# Mutating a minibinder against a Pacificibacter barrel protein

The target was a stress responsive A/B barrel domain protein from Pacificibacter, and the sequence used may represent one domain of it.

Target sequence: MIIHSVYCAIRAETEQKKIDAVFAKLEKLVTVCDGLLSFQTGPNIDLEHKSQKFTHGFVMKFDSQSALEAYAVHPDHIAAGGDLVAICEGGGDGIMVFDLAV

The site was a mostly helical surface bordered by loops, and a 94-residue minibinder lay against it with two helices.

Starting binder: GRSRRRSRSEDSEEQREYFEDLREYFEDAFESYMRILKRKYKRHGDGEEAYDAFKDMFFAFKDKFLPDYDDDELDEFFEEMYEEYMELLEEEFF

A model of the two together, with the target as the first chain:
């Protein structure tokens, strides 16, 4: 099982409805990507004040590394990823990814 | 000049930065897909299937991304990338 965790530095001027639309598009990938088991997101409460610039994030579970690899090149994911990059400060430099094999 | 003209020029530079971020992202995505195609089809010698797989992915993606953005530079970029990757597939598999 792979835990795919993504943290992103969304630009402060981004409208909340745009942020919501991008995250809804990412969530919908659960219904189209084989082996993508779950999508979770929520407010970053940052209790310890250690999030730095990363204001938002989400977690996905994949049943295998092969499922994660198929997701990475799935056209729906590539489109949603572009939408996310477009609202991130520094584009891809505003996105931090951890892929934990569990 | 007028501040309106300077503001428009500054907005163009910001849009160029935004475009460069997207270009970098899509270049990485297409290179990753090309690596997968090379592994899957090179071992089978099946270049026509590699062409079909790339075309299907590219147009499925393009239909879902480009309608959300009114940007002629992105359109031109995707046309150039499509042609470039079709040539790479031709060289690799034919």
């Amino acid at each position: 099982m792979i835990i795919h965790s993504v943290y992103c530095a969304i630009r402060a001027e981004t409208e909340q409805k745009k942020i919501d639309a991008v995250f809804a598009k990412l969530e919908k990938l659960v219904t189209v990507c084989d082996g993508l088991l779950s999508f979770q997101t929520g407010p970053n409460i940052d209790l310890e004040h250690k999030s730095q610039k990363f204001t938002h994030g989400f977690v996905m579970k994949f049943d295998s590394q092969s499922a994660l690899e198929a997701y990475a090149v799935h056209p729906d994911h590539i489109a949603a990823g572009g939408d996310l990059v477009a609202i991130c400060e520094g584009g891809g430099d505003g996105i931090m990814v951890f892929d934990l094999a569990v | 000049g007028r501040s309106r003209r300077r503001s428009r020029s500054e907005d163009s530079e910001e849009q160029r930065e935004y475009f460069e971020d997207l270009r970098e992202y899509f270049e990485d995505a297409f290179e990753s897909y090309m690596r997968i195609l090379k592994r899957k089809y090179k071992r089978h010698g099946d270049g026509e299937e590699a062409y079909d797989a790339f075309k299907d992915m590219f147009f499925a993606f393009k239909d879902k991304f480009l309608p959300d953005y009114d940007d002629d530079e992105l359109d031109e970029f995707f046309e150039e990338m499509y042609e470039e990757y079709m040539e790479l597939l031709e060289e690799e598999f034919f």

The site centred on target residues V73 to A86, with R11, K25 and G91 nearby. All structures and binding outcomes here were computed, and none was measured. Every mutation was in the binder, and each design was compared with the parent sequence, the best found up to that point.

## 1. F61→M

F61, in the binder's second helix, rested against target P75, I78 and A79. With methionine there, the modelled interaction became much stronger, and this design became the parent sequence. M61 touched the same residues, so the contacts alone did not explain the gain. A flexible chain may have fitted this nonpolar patch more comfortably than a rigid ring.

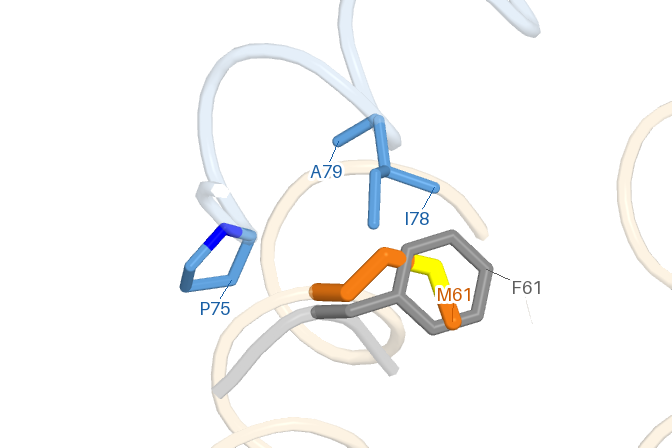
F61→M beside target P75, I78 and A79, with the old side chain gray, the new one orange and target residues blue. Each close-up shows one of several predicted models, with close polar atoms joined by dashes; the text counts only contacts that most of the models share.

## 2. K38→A

K38, in the first helix, had no persistent contact with the target. Alanine weakened the modelled interaction sharply, and the mutation was dropped. The binder could no longer be placed reliably. No lost contact accounted for this, though the lysine may have supported the binder's own fold.

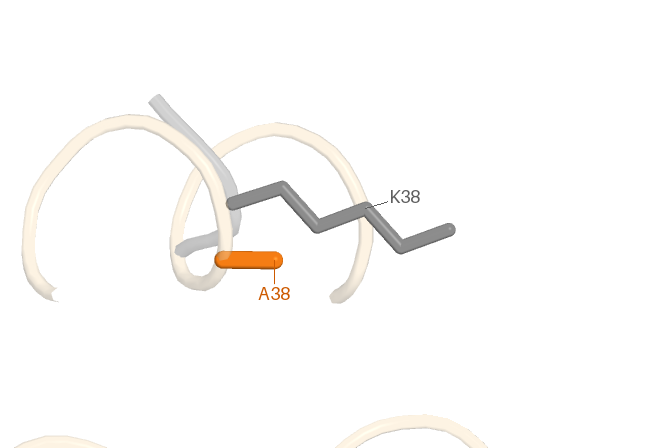
K38→A overlaid on the parent's pose, with no target residue near enough to draw.

## 3. Y33→L

Y33, in the first helix, only grazed target V73. The modelled interaction was weaker with leucine, so tyrosine stayed. L33 actually sat more firmly against V73, leaving the loss unexplained by target contacts.

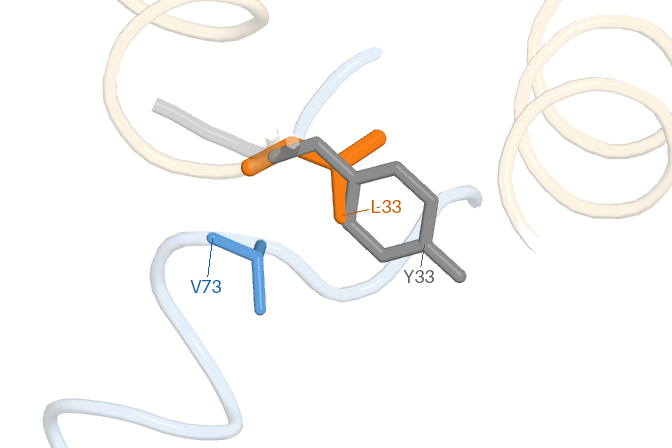
Y33→L next to target V73.

## 4. M57→A

M57, in the second helix, leaned on target P75. Shortening it gave a weaker modelled interaction, and methionine was retained. A57 hardly reached P75, and binder K64 stopped packing against target D76, although binder F30 picked up target I78. Covering the proline ring probably required the longer side chain.

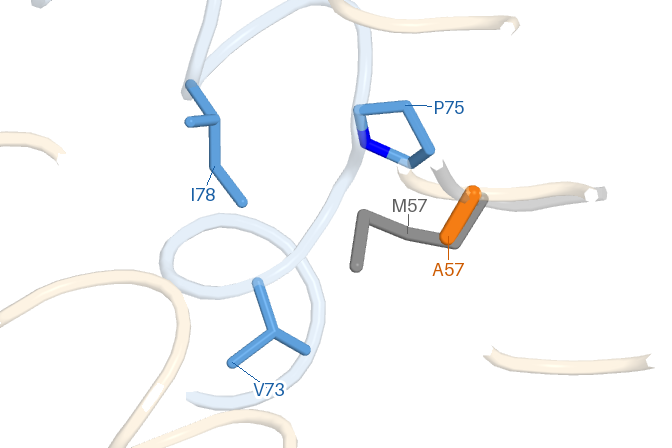
M57→A with target V73, P75 and I78.

## 5. F26→W, M57→H, A60→K and F65→D

In the parent sequence, F26 touched target I78 and G82, M57 and A60 met P75, and F65 lay over A79, G82 and D83. The modelled interaction fell off steeply, and the set was rejected. No dependable binding arrangement emerged. Added bulk and charge at nonpolar contacts were plausible causes, but no mutation could be singled out.

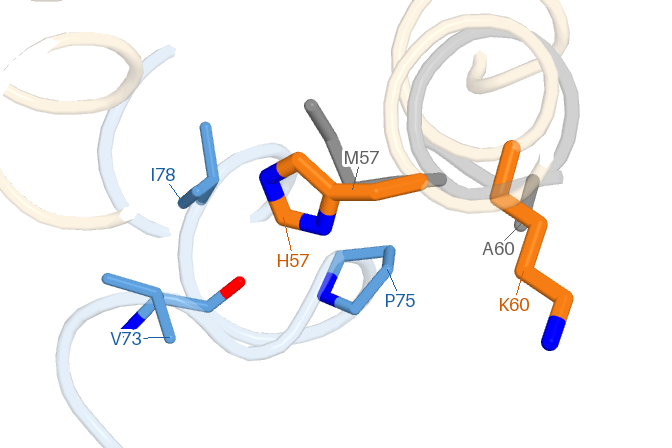
M57→H and A60→K near target V73, P75 and I78.

## 6. F65→D

This design changed only F65, the second-helix ring covering target A79, G82 and D83. The result was a far weaker modelled interaction, and phenylalanine remained. D65 lost those contacts and formed a backbone hydrogen bond with target K25, while binder K64 reached A79 and binder P67 reached A86. These apparently could not offset removing nonpolar cover and bringing a negative charge near target D83.

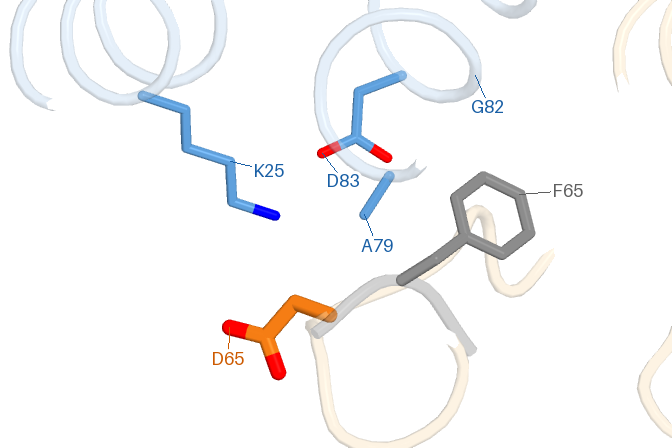
F65→D with target K25, A79, G82 and D83.

## 7. S12→P, D21→N, K64→N and Y69→R

S12 had no regular target partner, and D21 hydrogen-bonded to the backbone of target G91. K64 formed a salt bridge with target D76, while Y69, in a loop, hydrogen-bonded to D83 and touched A86. The modelled interaction was essentially unchanged, so the parent sequence stood.

P12 and R69 made no lasting target contacts, and N21 touched G91 without the hydrogen bond. N64 hydrogen-bonded to D76, touched A79 and made a backbone hydrogen bond with K25. Either these peripheral contacts mattered little or gains and losses cancelled.

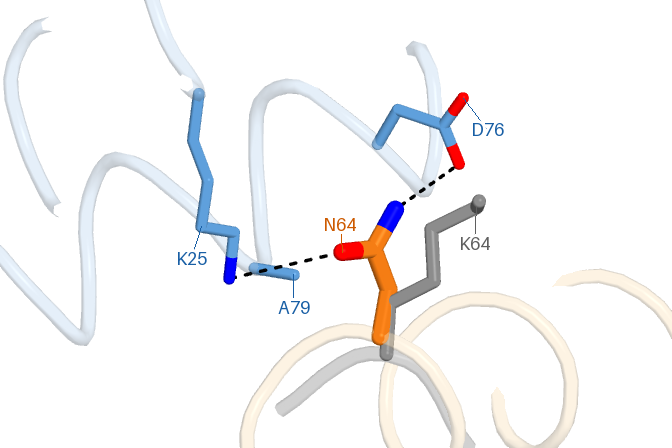
K64→N among target K25, D76 and A79.

## 8. D21→N, Y33→R, F65→Y and D68→E

D21 bonded to target G91, Y33 brushed V73, and F65 covered A79, G82 and D83. D68 paired with target K25 while sitting near the like-charged D83. Together the mutations made the modelled interaction much weaker, and none was kept. The binder's position became uncertain. D21→N had been tolerated in design 7, which cast suspicion on the others without isolating one.

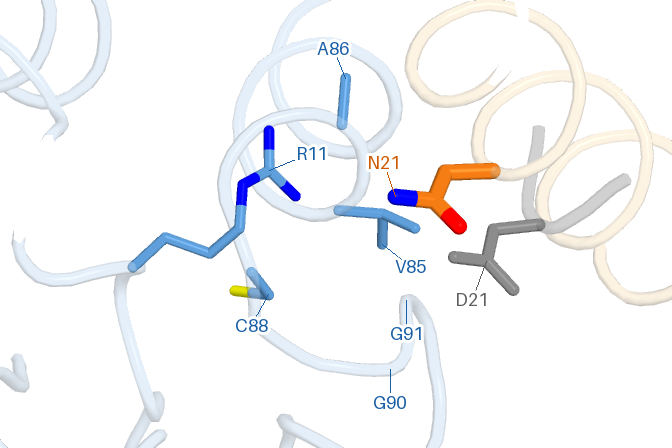
D21→N near target R11, V85, A86, C88, G90 and G91.

## 9. D21→S, L22→N, Y25→H and F26→W

These first-helix positions spanned the site. D21 met target G91, L22 met G82, V85 and A86, Y25 lay along I78, G81, G82 and V85, and F26 touched I78 and G82. A large weakening of the modelled interaction ruled this design out. No trustworthy complex was predicted, possibly because the close-fitting nonpolar face had changed in both shape and polarity.

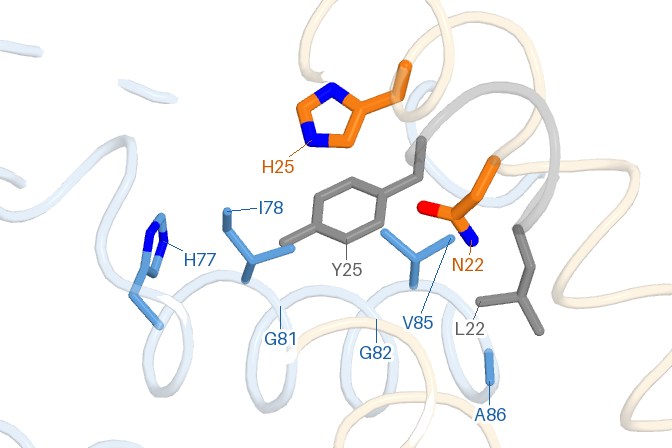
Y25→H and L22→N overlaid on the parent's pose, beside target H77, I78, G81, G82, V85 and A86.

## 10. F26→M

The ring of F26 bridged target I78 and G82. Methionine weakened the modelled interaction and was not adopted. M26 kept I78 but lost G82. Glycine has no side chain and leaves a flat patch on a helix, which the phenyl ring probably covered better. The swap that helped at position 61 thus did not transfer here.

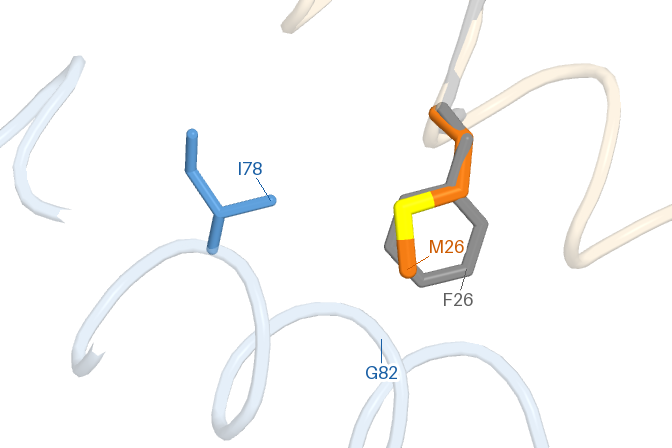
F26→M against target I78 and G82.

## 11. L22→H

L22 nestled against target G82, V85 and A86. With histidine, the modelled interaction was far weaker, and leucine stayed. The prediction gave no reliable placement. A polar ring likely suited this nonpolar hollow poorly, consistent with the loss in design 9, which included asparagine here.

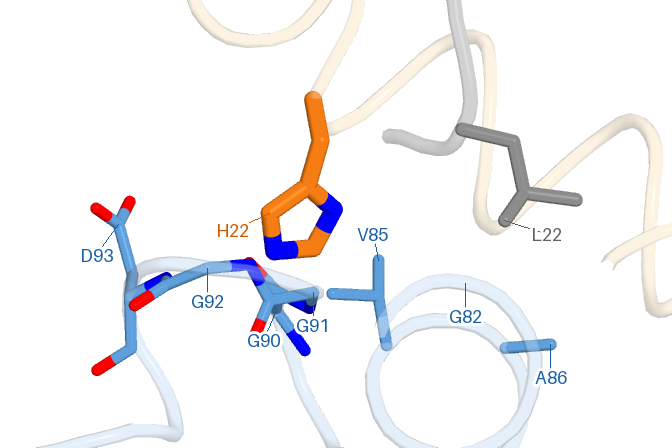
L22→H overlaid on the parent's pose, near target G82, V85, A86 and G90 to D93.

## 12. A60→Y

A60, in the second helix, made a small contact with target P75. Tyrosine left the modelled interaction much weaker and was discarded. Y60 touched P75 and D76 and hydrogen-bonded to the latter, but binder K64 lost its packing there. The ring may have crowded its neighbour, at a cost the new bond did not repay.

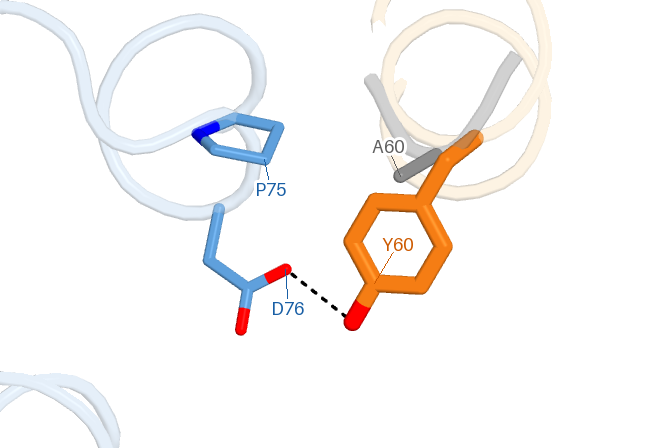
A60→Y beside target P75 and D76.

## 13. D21→N, F26→I, Y33→R and D68→E

The original residues contacted target G91 (D21), I78 and G82 (F26), V73 (Y33) and K25 (D68). The modelled interaction weakened greatly, leaving the parent sequence in place. No convincing docked structure was found. This design shared D21→N, Y33→R and D68→E with design 8 and also removed the F26 ring, so the cause remained unresolved.

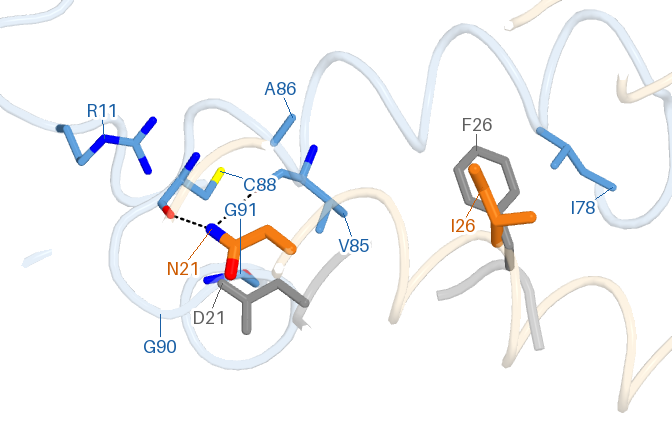
D21→N and F26→I with target R11, I78, V85, A86, C88, G90 and G91.

## 14. A60→R

The methyl group of A60 sat against target P75. Arginine produced a weaker modelled interaction, so alanine was kept. R60 still touched P75 but found no charged partner, perhaps adding bulk without a compensating bond.

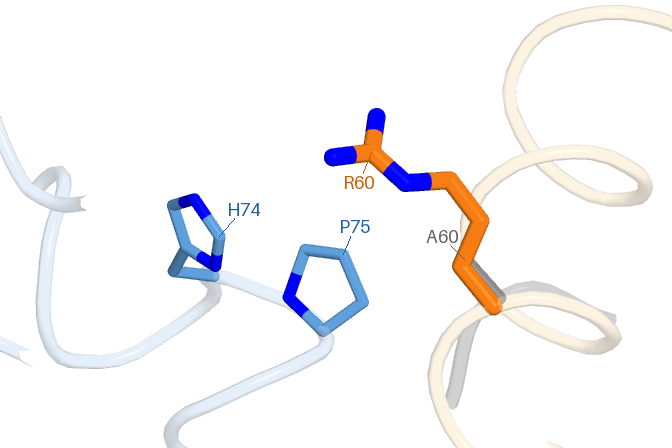
A60→R near target H74 and P75.

## 15. Y25→N

Y25 stretched across target I78, G81, G82 and V85 and hydrogen-bonded to the I78 backbone. The modelled interaction weakened severely, and tyrosine was retained. The binder had no well-defined position. Asparagine was probably too short and polar to cover the glycines while reaching that backbone.

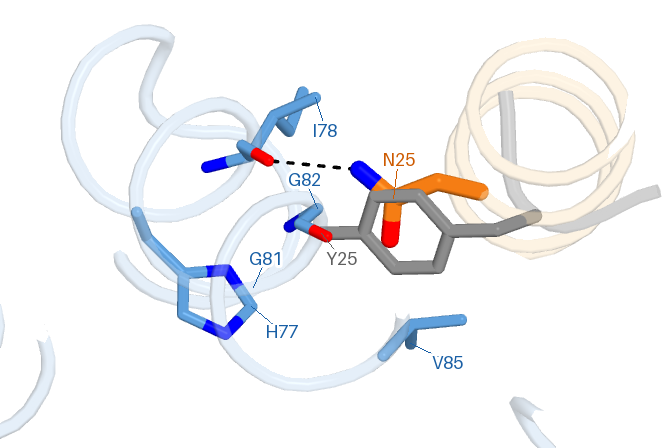
Y25→N beside target H77, I78, G81, G82 and V85.

## 16. R4→L, Y18→I, S32→R and A60→R

R4, in a loop, and S32, in the first helix, had no consistent target contacts. Y18 skimmed target R11 and A86, and A60 touched P75. The modelled interaction grew stronger, and all four mutations were carried forward.

L4 stayed clear of the target, I18 settled against R11 and A86, and R32 reached V73. R60 kept P75 and now formed a salt bridge with D76. Since A60→R alone had been unfavourable, either its effect depended on the other mutations or they outweighed it. None could be credited individually.

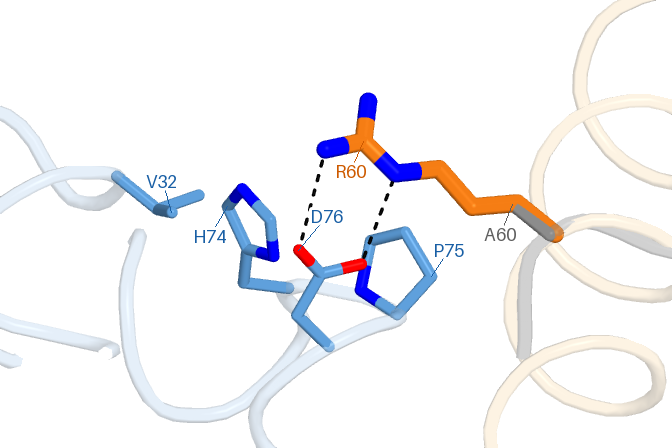
A60→R with target V32, H74, P75 and D76.

## The resulting binder

Design 16 was the best overall, combining F61→M with R4→L, Y18→I, S32→R and A60→R. Its interface was predicted with confidence, and its modelled interaction was far stronger than that of the starting binder.

Final sequence: GRSLRRSRSEDSEEQREIFEDLREYFEDAFERYMRILKRKYKRHGDGEEAYDAFKDMFFRMKDKFLPDYDDDELDEFFEEMYEEYMELLEEEFF

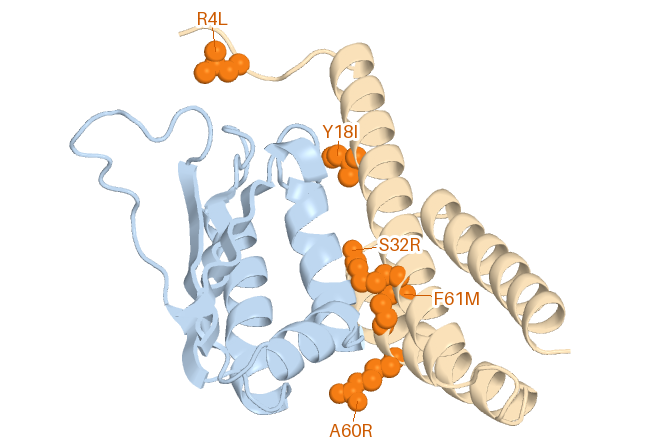
The final complex, with the target pale blue, the binder pale orange and side chains that differ from the start as orange spheres.

## What the predictions favored

The predictions favored close nonpolar cover of the target helix from P75 to A86. On the binder's first helix, that meant leucine at 22 against V85 and A86, tyrosine at 25 across the glycines and bonded to the I78 backbone, and phenylalanine at 26 over I78 and G82. On the second, it meant methionines at 57 and 61 around P75, and phenylalanine at 65 over A79 and G82.

At the rim, the best design paired binder D21 with target R11, R60 with D76, D68 with K25 and R6 with E13, though no such pair was shown to help on its own. The predictions disfavored polar replacements at binder positions 22, 25 and 65, alanine at 57 and tyrosine at 60. They also favored keeping Y33 and K38, despite little or no direct contact with the target.